# Shaping a nanobody against an HPt domain

A lone tyrosine sits among glutamates and small hydrophobic side chains on a mostly helical face of the target, an HPt domain-containing protein from a Planctomycetota bacterium. The binder is a nanobody, numbered sequentially along its chain. All structures here are computed, as is every verdict on whether a substitution strengthens, weakens or preserves binding.

Target: MNQHPAFDHQRINSLTELFGNSDAVRDLYIEFLDSCPERLAVIKQGVIDRRADLIEFAAHAIHGTSANIGVLNIEETSAAIQSVAHQHQFALVGAYVSELEEQIDGLREHIDLRAVI

Starting nanobody: QVQLVESGGGSVQAGGSLRLSCVASGDTSSLRAMGWFRQAPGKEREGVAALAIRTRKTYYADSVKGRFTVSLDNAKNTVYLQMNSLKPEDTALYYCAAARIVPPGGLPEELYDYWGQGTQVTVSA

The two are predicted to dock like this:
Amino acid sequence: MNQHPAFDHQRINSLTELFGNSDAVRDLYIEFLDSCPERLAVIKQGVIDRRADLIEFAAHAIHGTSANIGVLNIEETSAAIQSVAHQHQFALVGAYVSELEEQIDGLREHIDLRAVI
Amino acid sequence: QVQLVESGGGSVQAGGSLRLSCVASGDTSSLRAMGWFRQAPGKEREGVAALAIRTRKTYYADSVKGRFTVSLDNAKNTVYLQMNSLKPEDTALYYCAAARIVPPGGLPEELYDYWGQGTQVTVSA
Repeated sequence: MNQHPAFDHQRINSLTELFGNSDAVRDLYIEFLDSCPERLAVIKQGVIDRRADLIEFAAHAIHGTSANIGVLNIEETSAAIQSVAHQHQFALVGAYVSELEEQIDGLREHIDLRAVI
Repeated sequence: QVQLVESGGGSVQAGGSLRLSCVASGDTSSLRAMGWFRQAPGKEREGVAALAIRTRKTYYADSVKGRFTVSLDNAKNTVYLQMNSLKPEDTALYYCAAARIVPPGGLPEELYDYWGQGTQVTVSA
């Protein structure tokens, strides 16, 4: 089951004011979502190869963008991936990746069904 | 460090309700999840309900869905467990726990860093 997104509406409102329109903010979400498959693939391969550095690098990219555009659940899960990968807990990384995929799918579904966030 | 203090346990007849409270104190700004666990006599401890603090996402064991509700009063650093339609099978020692990262699925106890001492809930037939 896909997870419903959890938004930081204060952050989204700030972005809307900064860019002057909600279409620009929605485009940031689309660009984020389009970047996720490659980054997820790096994390998954890092688990197989036991490469904490690759996992942390890809998870950091997801974390930074999700924080900037205000997607709280993805931000929380990507931060957790960085933390457990740093400690070389690769099985836990795998469990978090499964949750992150549900969150990304839920966000994609939300964006596809709506003109605004 | 974080300290957790549960309250609200007691005895109730089947079909009744109880509300558990857990107050967190100390370095609470580091917390990302709070949850409730229980251990019945002769059984292993199990996750009951949990809440992710920033997203407010809630997690429930199948055995309590629709009957129990977890909630958070962030201003008071207090998590609650509202337990309705109580059954004798709900009799257990209930623990509050807190974590610095949101566990995957919310309920794996191994990722909870801080634990309360427990409060007894007894449900008589």

At the outset, the nanobody's R32 and R54 form salt bridges with the target's E76 and E75, while CDR3 lies against the target's L92, A95 and Y96. Each mutant is built on the baseline, the best design so far, and compared with it. Substitutions are always in the nanobody.

## 1. Y59→D/I101→V

Y59 in CDR2 grazes the target's E99, and I101 in CDR3 grazes its V84 and Y96. The mutant scores below the baseline, with no reliable pose. An aspartate near E99 may be repelled, and valine shortens a hydrophobic side chain, but the effects cannot be separated.

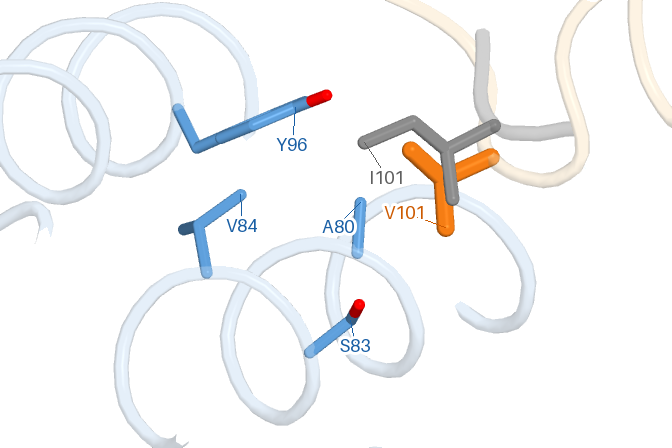
I101→V near the target's A80, S83, V84 and Y96, with the old side chain gray, the new one orange and target residues blue. In every panel, a dashed line is a polar contact in that particular model; the description keeps to bonds found in a majority of the models.

## 2. K57→Q

K57 in CDR2 rests against the target's Q3. With glutamine here, predicted affinity increases, and this mutant becomes the baseline. Q57 makes no persistent contact with the target, so the contacts leave the gain unexplained.

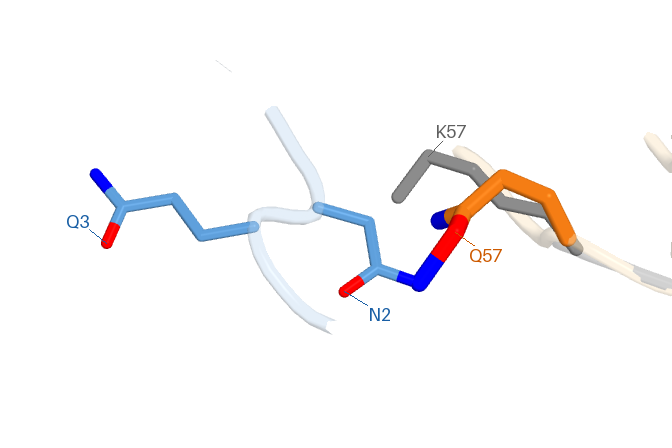
K57→Q beside the target's N2 and Q3.

## 3. R54→N/P104→H

R54 in CDR2 pairs with the target's E75, and P104 in CDR3 packs against its A95 and Y96. The modelled interface deteriorates sharply, and the nanobody cannot be placed with confidence. Removing the charge, replacing the compact proline, or both could be responsible.

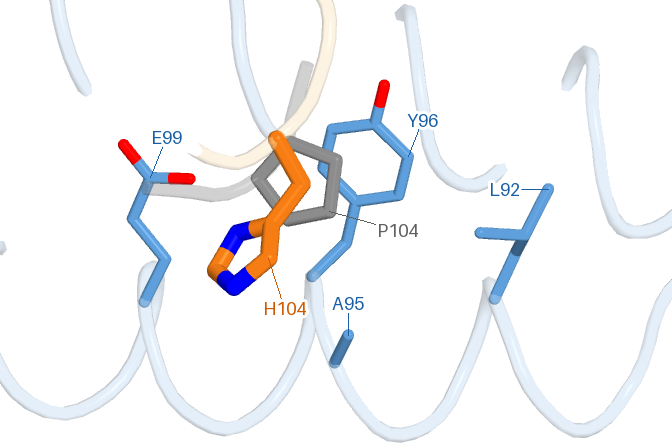
P104→H with the target's L92, A95, Y96 and E99.

## 4. T55→K

T55 in CDR2 nestles against the target's A6, L72 and N73. Predicted affinity decreases steeply, and no dependable pose emerges. Although the site is acidic, this spot probably suits a short side chain and has little room for a long, charged one.

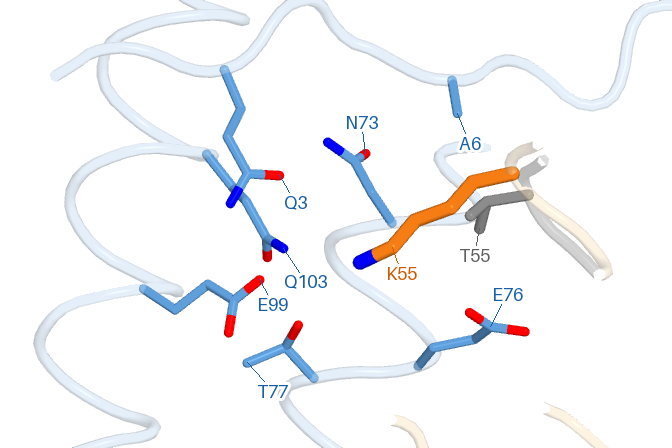
T55→K among the target's Q3, A6, N73, E76, T77, E99 and Q103.

## 5. R32→W

R32 in CDR1 makes a salt bridge with the target's E76. The tryptophan mutant scores far below the baseline. W32 lies against E76 but cannot balance its charge, and the bridge from R54 to E75 disappears too. New packing of Q57, Y59 and P104 on the target's Q3, E99 and L92, respectively, seems a poor exchange for those ion pairs.

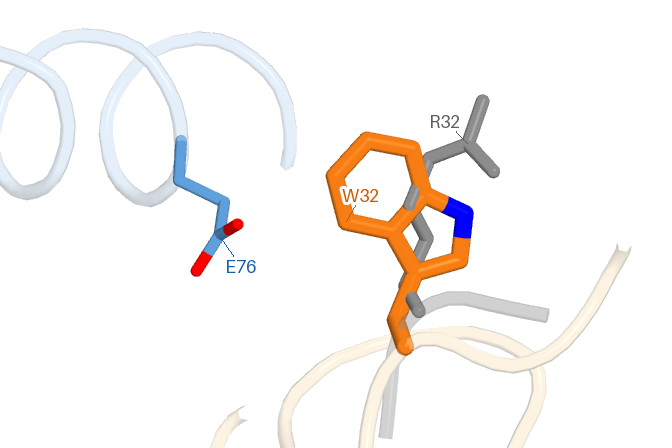
R32→W next to the target's E76.

## 6. R54→Q

This substitution changes only the arginine that pairs with the target's E75. The modelled interface deteriorates. Q54 merely brushes the target's L72 and E76, although I101 now packs on its A80 and P104 on its L92. Glutamine is polar but seems to lack the reach and charge to engage E75.

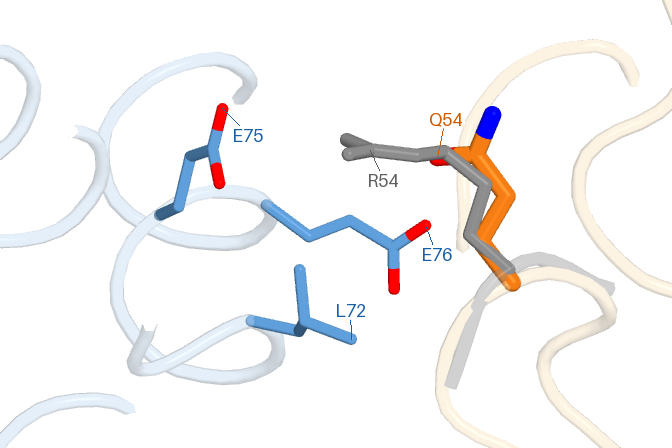
R54→Q with the target's L72, E75 and E76.

## 7. I101→W/P104→W

In CDR3, I101 lightly touches the target's V84 and Y96, while P104 sits on its A95 and Y96. The result is a large decrease in predicted affinity, with no credible pose. Two indole rings may be too bulky for a loop lying this close to the helices, though neither is tested alone.

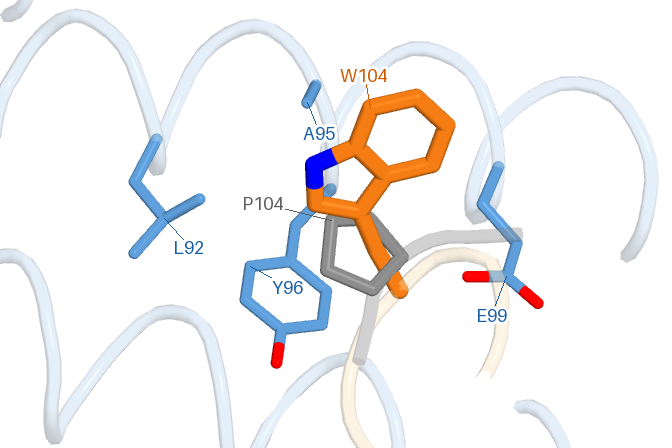
P104→W against the target's L92, A95, Y96 and E99.

## 8. L111→Y

L111 in CDR3 makes a hydrophobic contact with the target's L92. With tyrosine, the design scores well below the baseline and its placement becomes uncertain. A larger, flat ring probably fits against L92 less well than a branched aliphatic side chain.

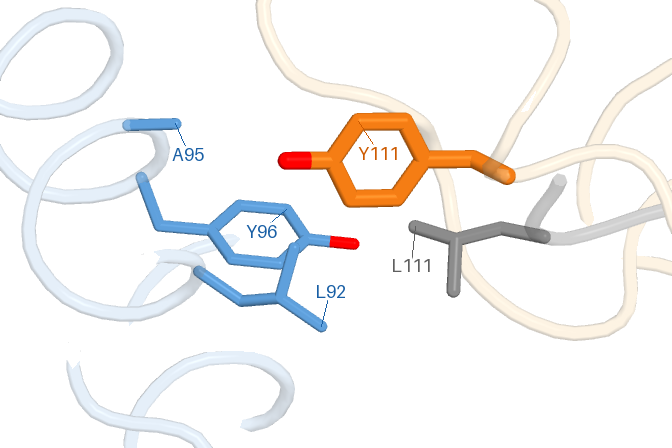
L111→Y near the target's L92, A95 and Y96.

## 9. R54→D

Aspartate replaces the arginine bridging to the target's E75. Predicted affinity decreases greatly, and no trustworthy pose remains. Reversing the charge beside the target's E75 and E76 likely turns attraction into repulsion, which would explain a heavier penalty than glutamine's.

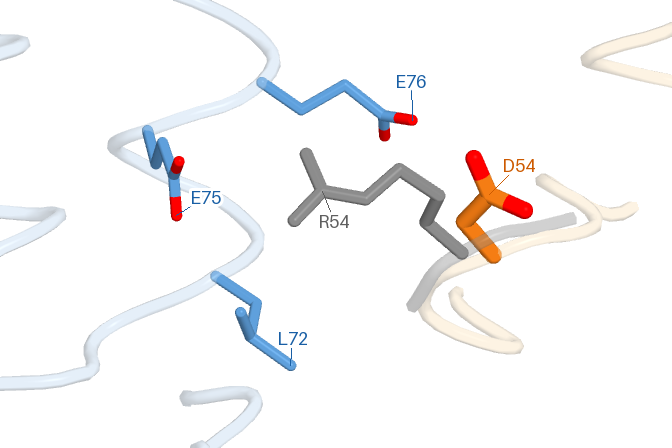
R54→D facing the target's L72, E75 and E76.

## 10. R54→H

The same partner of the target's E75 now becomes histidine. This mutant scores below the baseline. H54 only skims the target's L72 and E76, while Q57, I101 and P104 gain packing on its Q3, A80 and L92, respectively. Shorter and mostly neutral, histidine appears unable to stand in for the salt bridge.

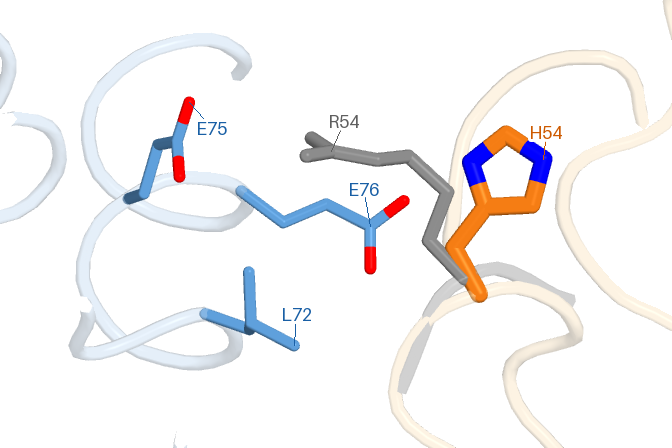
R54→H alongside the target's L72, E75 and E76.

## 11. P103→L/L111→F

P103 in CDR3 has only glancing contact with the target's Y96 and E99, and L111 packs against its L92. The modelled interface deteriorates markedly. L103 remains peripheral, F111 finds no stable partner, and the nanobody's G105 loses its backbone hydrogen bond to the target's E99. Together these changes suggest that CDR3 has shifted.

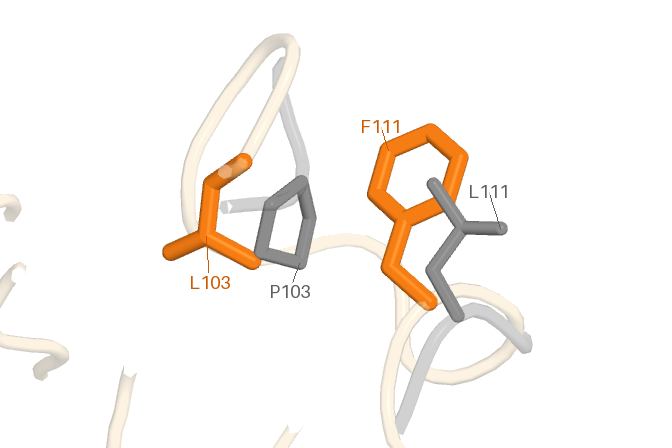
L111→F/P103→L, with the old binder laid onto the new pose and no target residue close enough to draw.

## 12. P103→L

Here the proline skirting the target's Y96 and E99 is changed alone. Predicted affinity decreases, though less than in the double mutant, which suggests that L111→F adds a cost of its own. L103 is just as marginal a contact, while I101 gains packing on the target's A80 and L111 on its Y96. Proline may matter mainly because it restrains the loop's backbone.

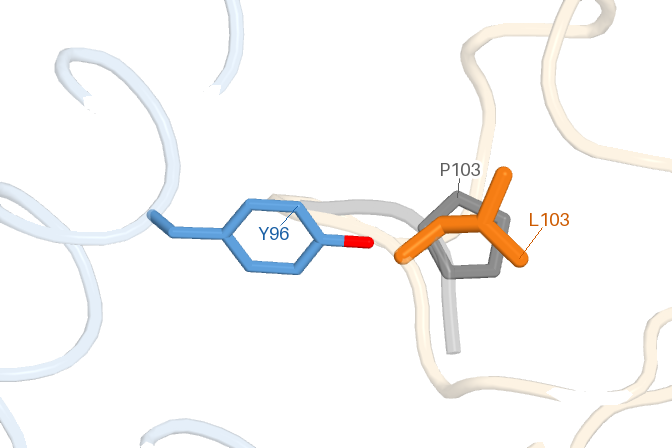
P103→L near the target's Y96.

## 13. A52→G/V102→P

A52 in CDR2 has no lasting target contact, while V102 in CDR3 packs on the target's E76 and hydrogen-bonds through its backbone to Y96. The modelled interface improves greatly, and both substitutions enter the baseline. P102 keeps valine's contacts and G52 still makes none, but Q57 now packs on the target's Q3 and I101 on its A80. Proline may stiffen CDR3 in a useful shape, and glycine may let CDR2 settle, but neither can be credited alone.

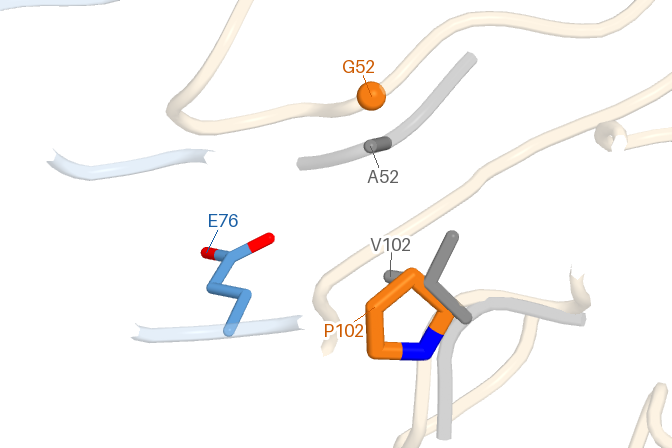
V102→P/A52→G, shown with the target's E76.

## 14. T28→I

T28 in CDR1 makes no consistent contact with the target. Predicted affinity is essentially unchanged, so the baseline keeps threonine. I28 also stays out of the interface, which probably explains the indifference, although the nanobody's P102 loses its packing on the target's E76.

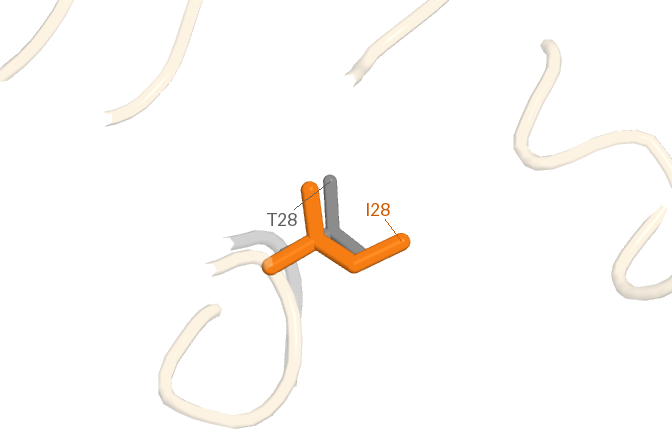
T28→I, with no target residue near enough to draw.

## 15. R54→Y

In the current baseline, R54 forms salt bridges with the target's E75 and E76 and also packs against E76. The tyrosine mutant scores below it. Y54 lies against L72, E75 and E76 and hydrogen-bonds to E75. Nearby, T55 trades the target's A6 for E76, while Q57 picks up A6 and a hydrogen bond to the backbone of the target's H4. Even a well-packed neutral residue apparently cannot replace the positive charge.

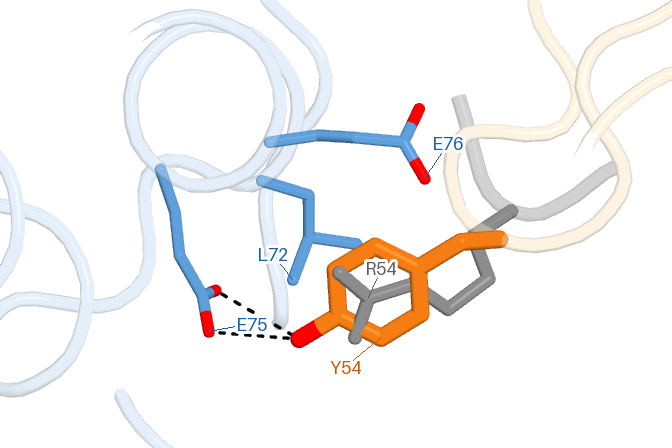
R54→Y against the target's L72, E75 and E76.

## 16. P103→N

Asparagine replaces the proline at the fringe of the target's Y96 and E99. The modelled interface deteriorates severely. N103 touches those residues just as lightly, and Q57 loses its packing on the target's Q3. As with leucine, a loss of backbone restraint is a plausible cause.

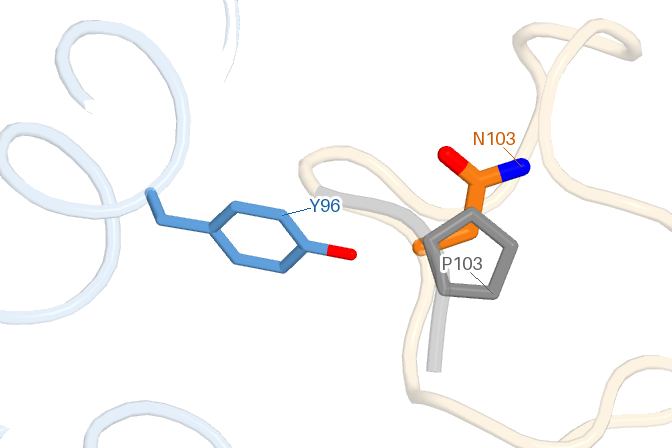
P103→N beside the target's Y96.

## 17. P103→R

The same proline, in faint contact with the target's Y96 and E99, becomes arginine. The design scores far below the baseline. R103 grazes Y96 and forms no salt bridge with E99, while Q57 swaps packing on the target's Q3 for a hydrogen bond to its H4 backbone. Hydrophobic, polar and charged replacements all fare worse, which points to proline's role in loop shape.

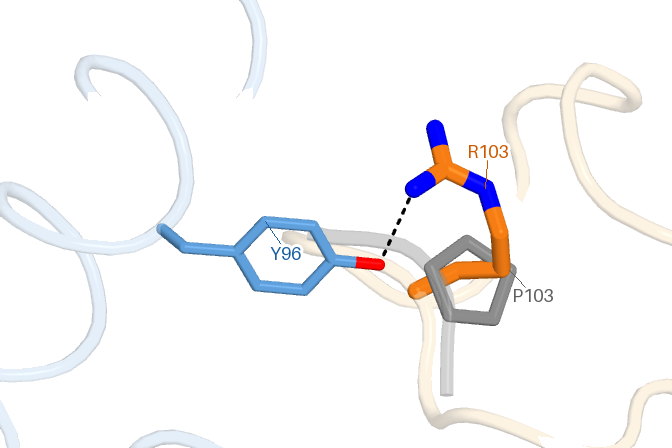
R103 replacing P103 next to the target's Y96.

## 18. G105→F

G105 in CDR3 hydrogen-bonds through its backbone to the target's E99. Predicted affinity increases, and the substitution is kept. F105 retains that bond and lays its ring against the target's S98, E99 and E102. It probably covers helix surface that glycine leaves bare, using the nonpolar stems of the glutamates as a shelf.

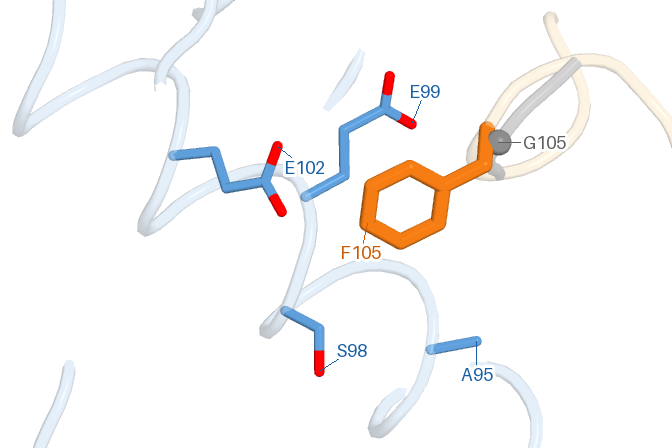
G105→F with the target's A95, S98, E99 and E102.

## What this target wants from a binder

The best design carries A52→G/K57→Q/V102→P/G105→F. It scores far above the starting nanobody, and its interface is modelled with confidence.

Final nanobody: QVQLVESGGGSVQAGGSLRLSCVASGDTSSLRAMGWFRQAPGKEREGVAALGIRTRQTYYADSVKGRFTVSLDNAKNTVYLQMNSLKPEDTALYYCAAARIPPPFGLPEELYDYWGQGTQVTVSA

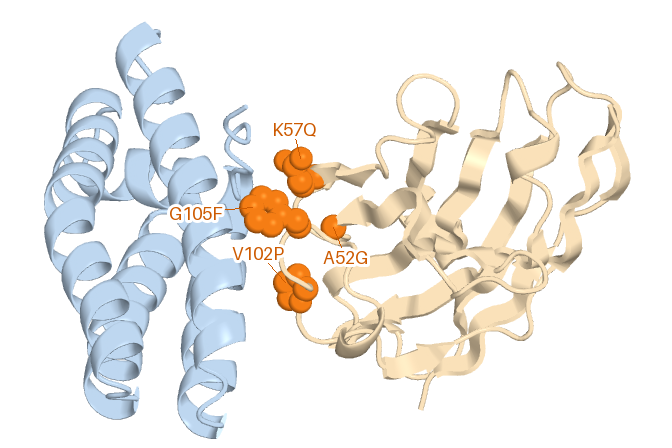
The final complex, with the target pale blue, the binder pale orange and side chains that differ from the start as orange spheres.

The predictions favor arginines at binder positions 32 and 54, facing the target's E75 and E76. Beside them, they favor a short threonine at 55 against the target's A6, L72 and N73, and glutamine over lysine at 57 near its Q3. The binder's Y59 adds a hydrogen bond to the target's E99.

In CDR3, the preferred arrangement is a compact, proline-rich loop whose backbone hydrogen-bonds to the target's Y96 and E99. Proline at 102 is supported only together with glycine at 52, while P103 appears important despite its slight contact. I101 rests on the target's A80, P104 covers its L92, A95 and Y96, and the aliphatic L111 meets L92. An aromatic ring is welcome at 105, over the target's S98, E99 and E102.

The predictions disfavor neutral or acidic replacements for the arginines, lysine at 55, replacing P103, and aromatics at 111. Bulky rings at 101 and 104 and aspartate at 59 are also suspect, though they appear only in double mutants. Added contacts help here when the salt bridges and, it seems, the shape of CDR3 are preserved.